A binder for the bacterial DUF4864 domain-containing protein faced a problem of mixed chemistry. The site combined methionines and aromatic rings on helices, aliphatic side chains on a strand, and polar groups that would need new partners if stripped of water. A series of nanobody variants was ranked against this surface, each made from the best design so far, called the current lead. All structures and outcomes were computed predictions, untested by experiment.

Target sequence: MTTADEAAIADIIQQQLAAFQADDAELAFSFASPDIQAQFQTADQFMGMVQTMYEPVYRPQSVEFGAIQFIRGRPVQAVTVLGPTGTWVTAYYQMEKQPDDTWRIAGCVLAPVEGETI

Starting nanobody: QVQLVESGGGLVQAGGSLRLSCAASGFTSSLRLMAWFRRAPGKEREFVAAINLRRGSTFYTDSVKGRFTISRDHAKNTVSLQMNSLRPEDTAVYYCAASDYIVFAGFPSFYDYWGQGTRVTVSA

Predicted starting complex, target first:
């Protein structure tokens, strides 16, 4: 994986985070992979899931990008965030390269930082 | 190491109500998310509702919003689904699922633990 790929991955995640803060559901949904888009069907349904289950990435107080690891041959970008209630979590973004060489978000797992509640 | 057992299914007329329960046992302290899925005859499993076990936040598929309520019961790691205004289209086997992490709610493959299911039949 190239330095350009790493920059593109970070850029996609940063744009989605900004779209959440702007409450731009269509833009936020546009960064999701085709499989995610098919499952949620609408941007409003996707945003509803983010608002209720993913509050730390919906309204982070701070964002720190970590390392990319390959898991089952797919890049996973770690992003540690301080949630709106002061709890630290790490979001593990599974990234998927598209046929046109652009990147999409194919999954996101929230894990507690040791000793934190998510 | 986590076992999920559903209960409360049955036969009900359209417009009626049922309350499903899911009891989690075993090594449950790491659970963060519980959800209900359902499978109608001849169809694929679909997401119904999820609850964050620590924070209490909930998420629903559009077709059940305003009719179904997922909640934590008095017992630890017990989750209920109150189903009101039932329609024949709600007829399905309802499954409880759980995960140690917050995951995208609509994706069954992300859930680590599954119950055996409880049948709900809604007659016209």
């Amino acid at each position: 994986m190239t330095t350009a790929d790493e920059a593109a991955i970070a850029d996609i995640i940063q744009q989605q985070l900004a779209a959440f803060q702007a409450d731009d559901a269509e833009l936020a949904f546009s960064f999701a992979s085709p499989d995610i888009q098919a499952q949620f069907q609408t941007a409003d349904q996707f945003m509803g899931m983010v608002q209720t289950m993913y509050e730390p990435v919906y309204r982070p107080q701070s964002v720190e990008f970590g390392a990319i690891q390959f898991i089952r041959g797919r890049p996973v970008q770690a992003v540690t965030v301080l949630g709106p209630t002061g709890t630290w979590v790490t979001a593990y973004y599974q990234m998927e390269k598209q046929p046109d060489d652009t990147w999409r978000i194919a999954g996101c797992v929230l894990a507690p930082v040791e000793g934190e509640t998510i | 190491q986590v076992q999920l057992v559903e209960s409360g299914g049955g036969l009900v007329q359209a417009g009626g109500s049922l309350r499903l329960s899911c009891a989690a046992s075993g090594f449950t302290s790491s659970l963060r998310l519980m959800a209900w899925f359902r499978r109608a005859p001849g169809k694929e499993r679909e997401f119904v509702a999820a609850i964050n076990l620590r924070r209490g936040s909930t998420f629903y598929t559009d077709s059940v919003k305003g009719r179904f309520t997922i909640s934590r019961d008095h017992a630890k790691n017990t989750v209920s689904l109150q189903m009101n205004s039932l329609r024949p289209e709600d007829t399905a086997v309802y499954y409880c699922a759980a995960s140690d992490y917050i995951v995208f709610a609509g994706f069954p493959s992300f859930y680590d633990y599954w119950g055996q299911g409880t049948r709900v039949t809604v007659s016209a």

Residues were numbered sequentially along each chain, without an antibody numbering scheme.

Step 1 combined F59T in CDR2 with F107H in CDR3. The binder's Phe59 had rested on the target's Phe40, Gln45, Gly48, Met49 and Met53, and its Phe107 on target Ile36 and Gln39. Predicted affinity fell sharply, and the starting design remained the lead. The variant could not be placed reliably. Replacing two hydrophobic rings with smaller, more polar groups probably weakened packing on the helical surface, although their separate costs were unknown.

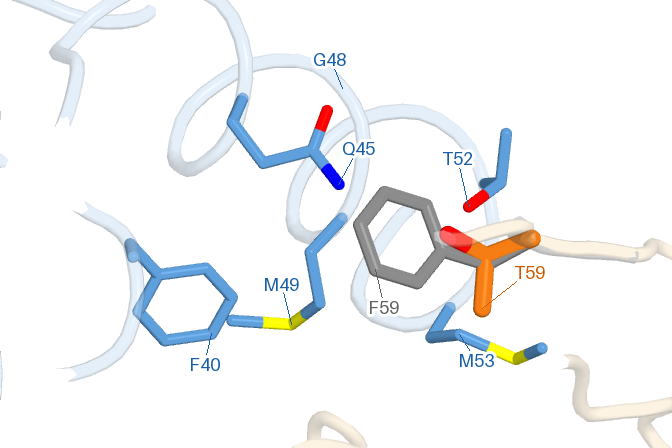
F59T is overlaid on the earlier pose, with the old side chain gray, the new one orange, and target residues including Phe40, Met49 and Met53 blue. These views use one predicted model apiece and draw its polar contacts as dashes; the text goes by what most predictions agree on, which may be fewer bonds.

Step 2 made F104L in CDR3, where the phenylalanine had contacted target Ile36, Met49, Tyr54, Gly107 and Cys108. According to the model, the mutation likely enhanced binding, and this variant became the current lead. Leucine kept those contacts except Cys108, along with a backbone hydrogen bond to Tyr54, while binder Gly106 lost its bond to target Gln39. A smaller hydrophobic group may have fitted more comfortably, but the contacts alone did not explain the gain.

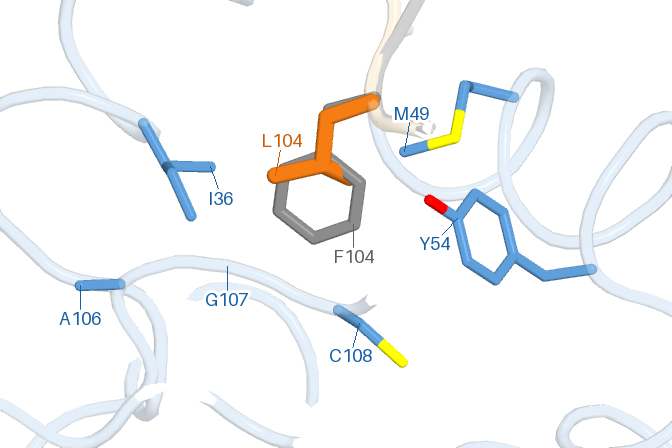
F104L is shown among target Ile36, Met49, Tyr54 and Cys108.

Step 3 introduced R55D in CDR2 with V103K and A105P in CDR3. Arg55 had formed a salt bridge with target Glu55, Val103 had touched target Val109 and bonded through its backbone to Tyr54, and Ala105 had grazed target Gln39, Phe40 and Met49. The resulting binder was predicted to be far inferior to the current lead and was set aside. No dependable pose emerged. Charge repulsion at Glu55 and a lysine on a nonpolar patch were both plausible causes.

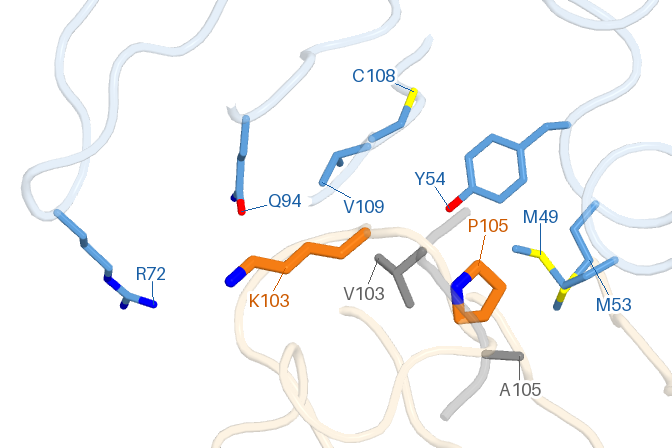
V103K and A105P are shown with target Met49, Tyr54 and Val109.

Step 4 joined R32Q in CDR1 to I51V and T58I in CDR2. Arg32 had lain against target Ile118, while Ile51 and Thr58 had only brushed target Met53, the threonine also skimming Thr52. Computed binding held roughly steady, so the lead was unchanged. The replacements made the same contacts, suggesting that these peripheral positions had some latitude.

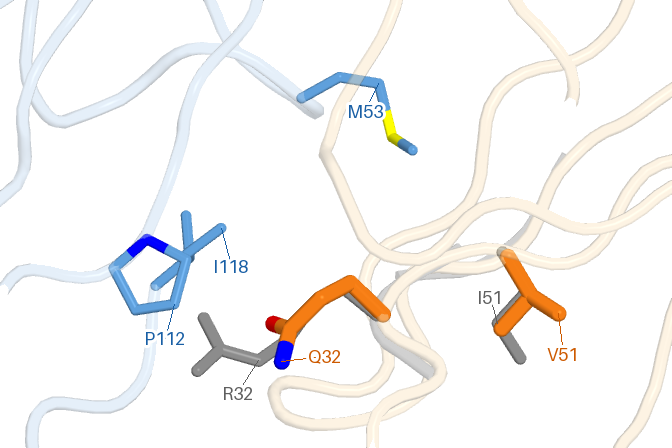
R32Q and I51V appear with target Met53, Pro112 and Ile118.

Step 5 tested I102L in CDR3. Ile102 had nestled against target Met53, Tyr54 and Leu110, sharing a hydrogen bond between its backbone and that of Leu110. Modelled affinity dropped steeply, and the mutation was rejected. The binder no longer had a well-defined placement. Because leucine and isoleucine are isomers, shape was the likely issue: branching at the beta carbon may have suited both the packing and an extended backbone beside the target's strand.

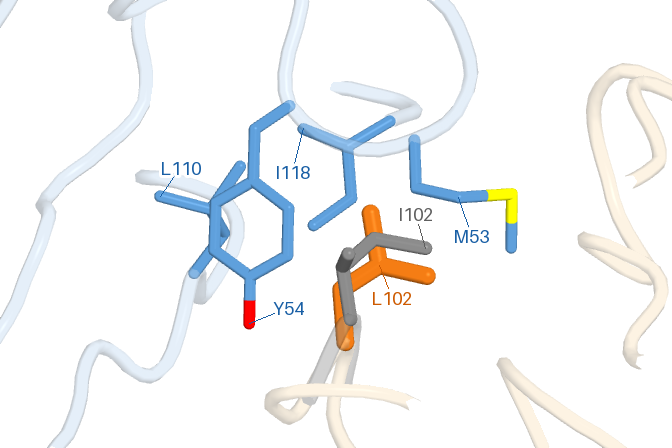
I102L is shown beside target Met53, Tyr54 and Leu110.

Step 6 combined R32N with the CDR3 mutations D100E and A105P. Arg32 had touched target Ile118, Asp100 had lacked a steady partner, and Ala105 had only skimmed the helical surface. The model indicated that binding was likely strengthened, and all three mutations were carried forward. Asn32 retained the Ile118 contact, Glu100 just reached the same residue, and Pro105 settled against target Met49. Proline may have added packing while stiffening the loop, but its contribution was not isolated.

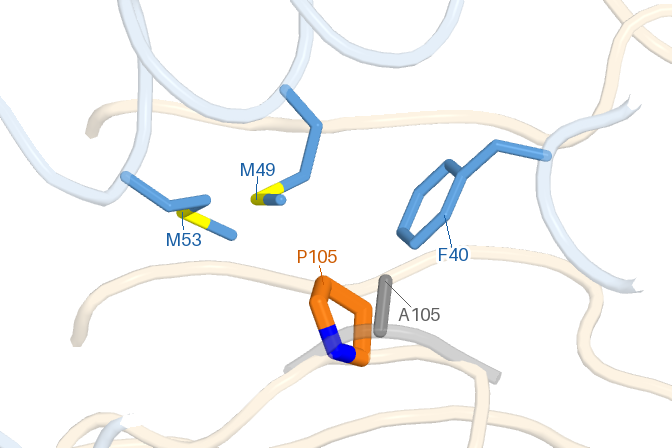
A105P is shown with target Phe40, Met49 and Met53.

Step 7 made F59W, I102M and V103F. Phe59 had covered the target's helical patch around Met49, Ile102 had met target Met53, Tyr54, Leu110 and Ile118, and Val103 had leaned on target Val109. As a binder, the variant was expected to be much poorer than the current lead, and it was dropped. Its position on the target was uncertain. All three replacements were hydrophobic, so excess bulk or altered shape seemed the likelier trouble.

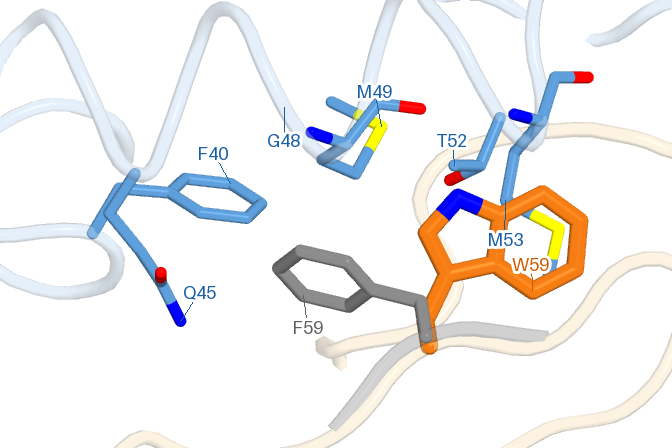
F59W is overlaid on the earlier pose near target Phe40, Gly48 and Met49.

Step 8 applied N32R, restoring arginine where asparagine had contacted target Ile118. Predicted binding stayed about the same, and the lead kept Asn32. Arginine also touched Ile118. Elsewhere in the binder, Arg54 gained a contact with Ile118, Ile102 lost one, and Asp62 lost a hydrogen bond to target Gln45. This reversal suggested that the gain in step 6 had come from D100E, A105P or both.

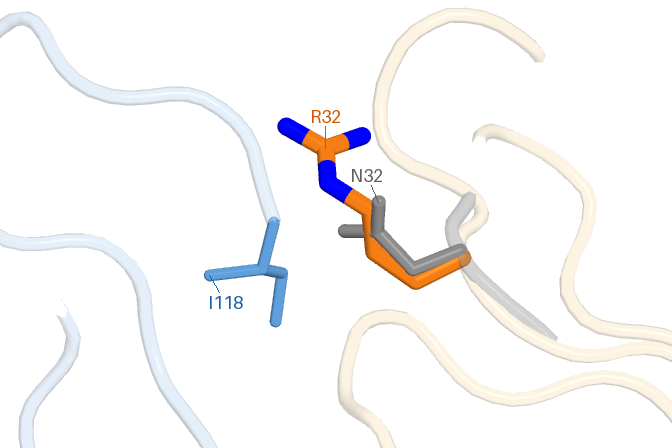
N32R is shown next to target Ile118.

Step 9 brought together F59V and the CDR3 mutations Y101M and G106H. Phe59 had spanned its helical patch, Tyr101 had lain on target Val109 and Ala111, and Gly106 had grazed target Gln39. Computed affinity went far down, leaving the lead in place. Met101 kept the strand contacts and His106 met target Gln39 and Phe40, but Val59 reached only Met49 and Met53. The binder's framework residues Tyr60 and Lys65 also lost their hydrogen bonds to target Gln45. Reduced coverage around position 59 probably contributed.

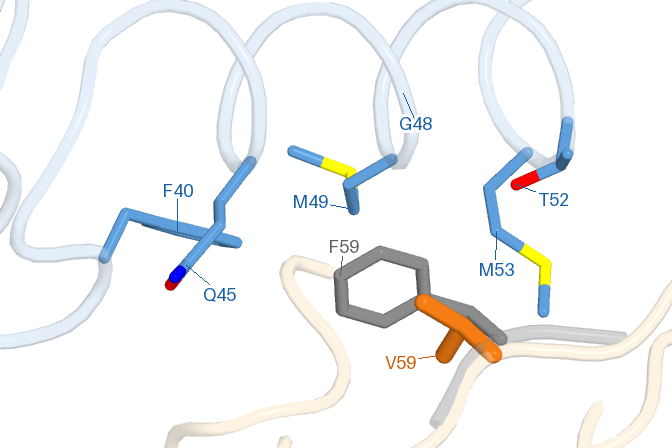
F59V is shown with target Phe40, Gln45, Met49 and Met53.

Step 10 made S57Y in CDR2, where serine had hydrogen bonded to the backbone of target Thr52. By the model's account, this likely diminished binding, and it was not kept. Tyrosine rested against Thr52 without that bond, while binder Arg55 gained one to target Thr85. A bulky, rigid ring may have been a poor substitute for a short polar contact.

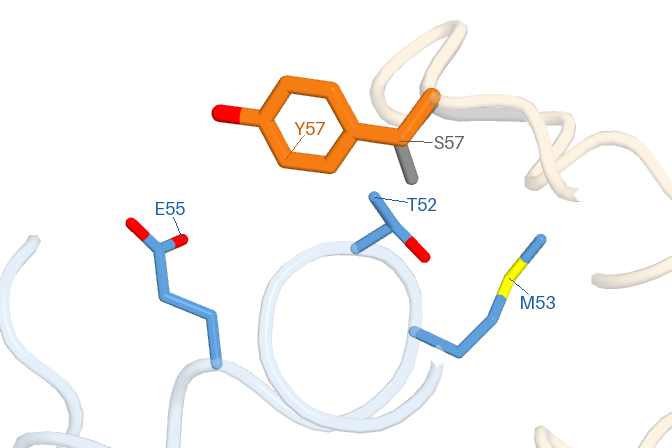
S57Y appears beside target Thr52, Met53 and Glu55.

Step 11 combined I51L, Y101D and I102M. Ile51 had scarcely reached target Met53, whereas Tyr101 and Ile102 had together covered the target's strand from Val109 to Ala111. The predictions placed this binder far below the current lead, and it was discarded. No trustworthy complex was obtained. A carboxylate on a nonpolar strand, or another loss of the isoleucine shape at position 102, could have been responsible.

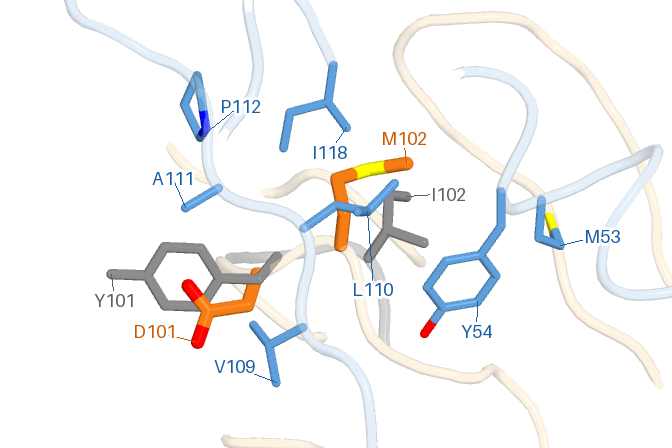
I102M and Y101D are overlaid on the earlier pose near target Tyr54, Val109, Leu110 and Ala111.

Step 12 paired Y101I with G106Y, replacing the tyrosine on target Val109 and Ala111 and the glycine that brushed target Gln39. Modelled binding worsened greatly, and neither mutation was retained. Ile101 kept the strand contacts, and Tyr106 lay against target Gln39 and Phe40 with a hydrogen bond to Gln45, but binder Phe107 lost contact with target Asp35. The new ring may have displaced the loop, or isoleucine may have covered the strand less well than a flat ring.

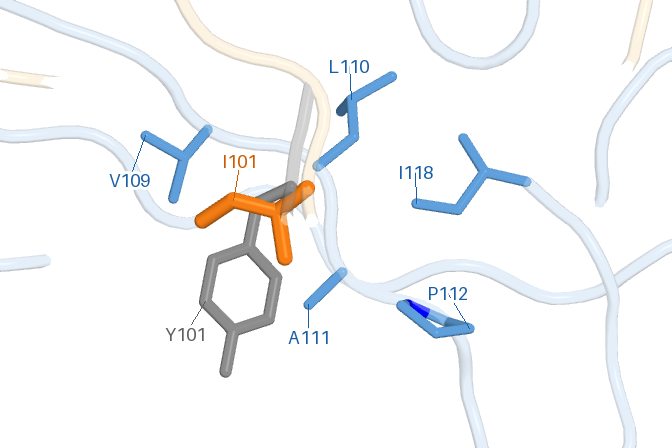
Y101I is shown with target Val109, Ala111 and Pro112.

Step 13 made T58A in CDR2 and F110L in CDR3. Both old residues had made only glancing contacts, Thr58 with target Thr52 and Met53, and Phe110 with target Gln94, Ala106 and Gly107. Predicted affinity rose, and the variant became the current lead. Ala58 kept the same light contacts, the binder's Leu110 had no steady partner, and its Asp62 lost a hydrogen bond to target Gln45. These contacts did not account for the improvement.

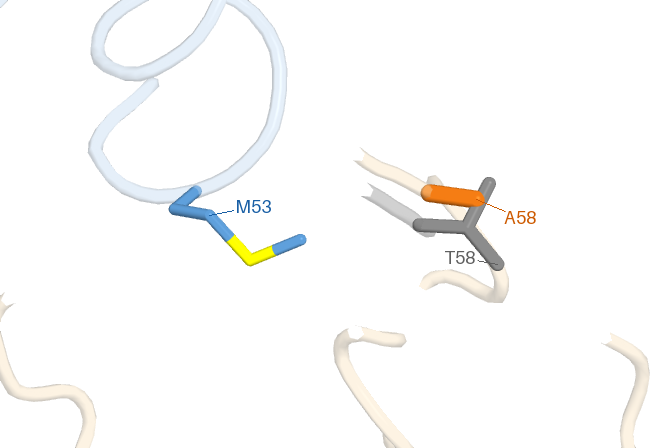
T58A is shown near target Met53.

Step 14 combined A58N with F59S, changing the alanine that skimmed target Thr52 and Met53 and the ring on the helical patch. The model suggested that the pair likely weakened binding, so the lead stood. Asn58 made a backbone hydrogen bond to Thr52, but Ser59 touched only Met53. Binder Tyr60 and Lys65 lost their bonds to target Gln45 as Asp62 regained one, and binder Ile102 parted from Met53. The new polar contacts apparently could not offset these losses.

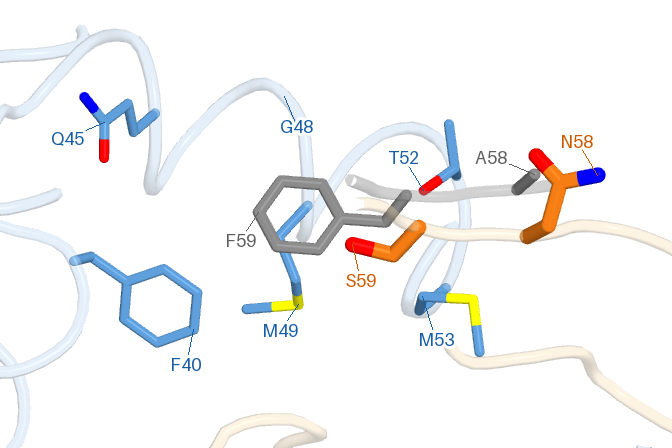
F59S and A58N appear with target Gln45, Met49, Thr52 and Met53.

Step 15 tested F59L alone, again replacing the ring that lay across target Phe40, Gln45, Gly48, Met49 and Met53. The variant was predicted to bind less well than the current lead and was not adopted. Leucine touched only target Met49 and Thr52. Binder Ser57 lost its packing against Thr52, and the Tyr60 and Lys65 bonds to target Gln45 again gave way to one from Asp62. This single mutation suggested that the patch called for the breadth of a phenyl ring as well as hydrophobicity.

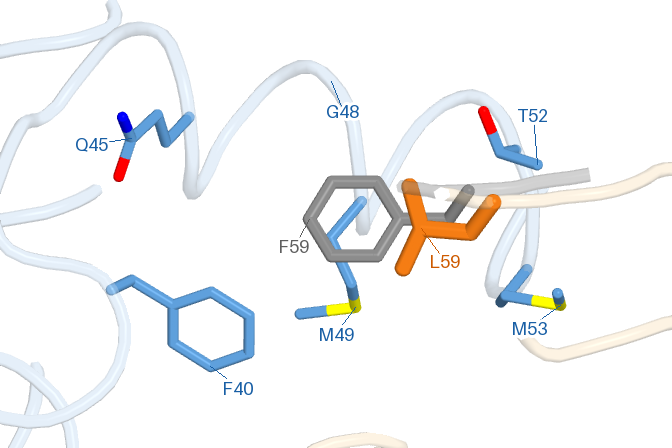
F59L is shown among target Phe40, Gln45, Met49 and Thr52.

Step 16 introduced S57R, Y101H and G106L. Ser57 had bonded to the backbone of target Thr52, Tyr101 had covered target Val109 and Ala111, and the Gly106 backbone had by now regained its bond to target Gln39. Computed binding held, and the lead was retained. Arg57 touched Thr52 without the hydrogen bond, His101 kept only Val109, and Leu106 preserved its backbone bond while contacting Gln39 and Phe40. The serine's bond thus seemed dispensable here, although gains and losses could have cancelled.

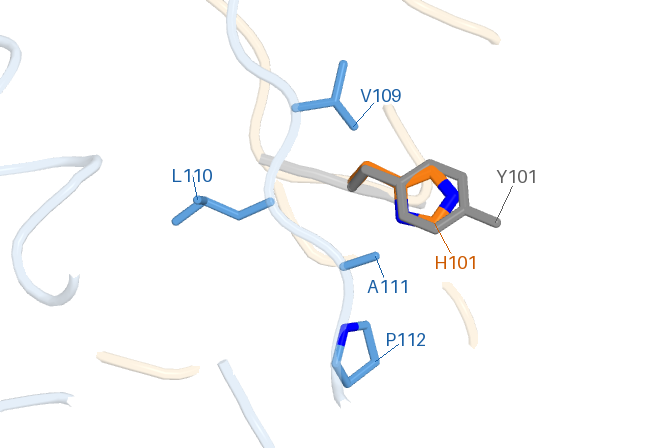
Y101H is shown beside target Val109, Leu110 and Ala111.

Step 17 isolated G106L, at the glycine whose backbone bonded to target Gln39. Predicted affinity was essentially flat, and the lead kept glycine. Leucine maintained the bond and added packing against target Gln39 and Phe40. Binder Asp62 came into contact with target Gln45, while Tyr60 lost its bond there. The position appeared to have room for leucine without benefiting from it.

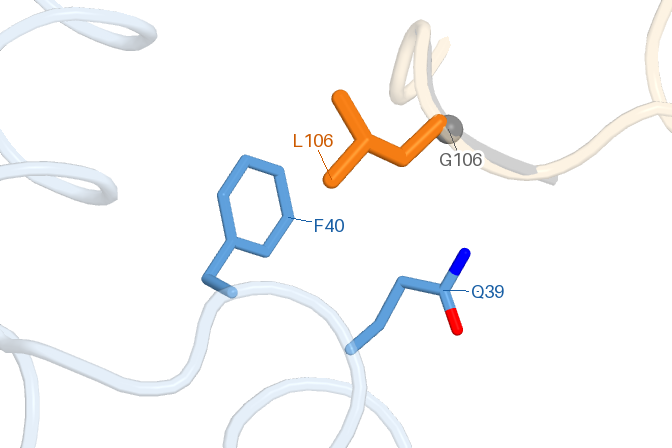
G106L is shown with target Gln39 and Phe40.

The best design overall was therefore the lead from step 13, carrying R32N, T58A, D100E, F104L, A105P and F110L. It ranked far above the start in predicted binding, and its interface was modelled with confidence.

Final sequence: QVQLVESGGGLVQAGGSLRLSCAASGFTSSLNLMAWFRRAPGKEREFVAAINLRRGSAFYTDSVKGRFTISRDHAKNTVSLQMNSLRPEDTAVYYCAASEYIVLPGFPSLYDYWGQGTRVTVSA

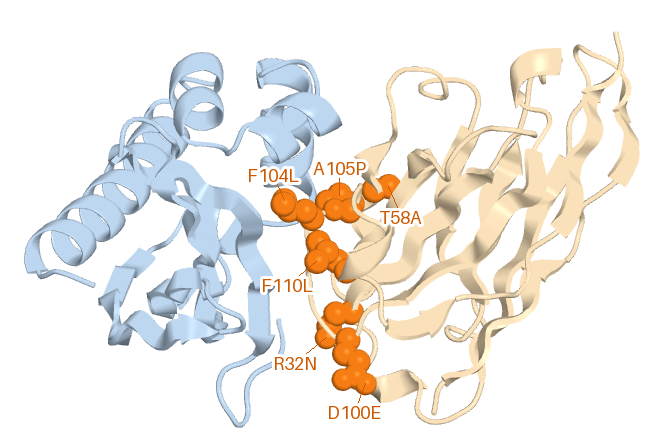
The final complex is shown with the target pale blue, the binder pale orange, and side chains that differ from the start as orange spheres.

For this target, the predictions favored closely fitted hydrophobic side chains supported by backbone hydrogen bonds. The clearest preferences in the binder were phenylalanine at 59 across the helical patch, isoleucine at 102 beside the strand, and leucine over phenylalanine at 104. Tyr101, Val103, Pro105 and Phe107 extended the packing, while Tyr60 and Lys65 bonded to target Gln45 and Arg55 paired with target Glu55. Pro105 with Glu100, and Ala58 with Leu110, were favored only as combinations in the binder.

Binder position 32 accepted several polar side chains, and position 106 accepted glycine or leucine. The predictions argued against shrinking Phe59, reshaping Ile102 or placing tyrosine at 57. More tentatively, since these mutations came in groups, they also disfavored tryptophan at 59, aspartate at 55, nonaromatic residues at 101, charged or bulky residues at 103, aromatic rings at 106 and histidine at 107.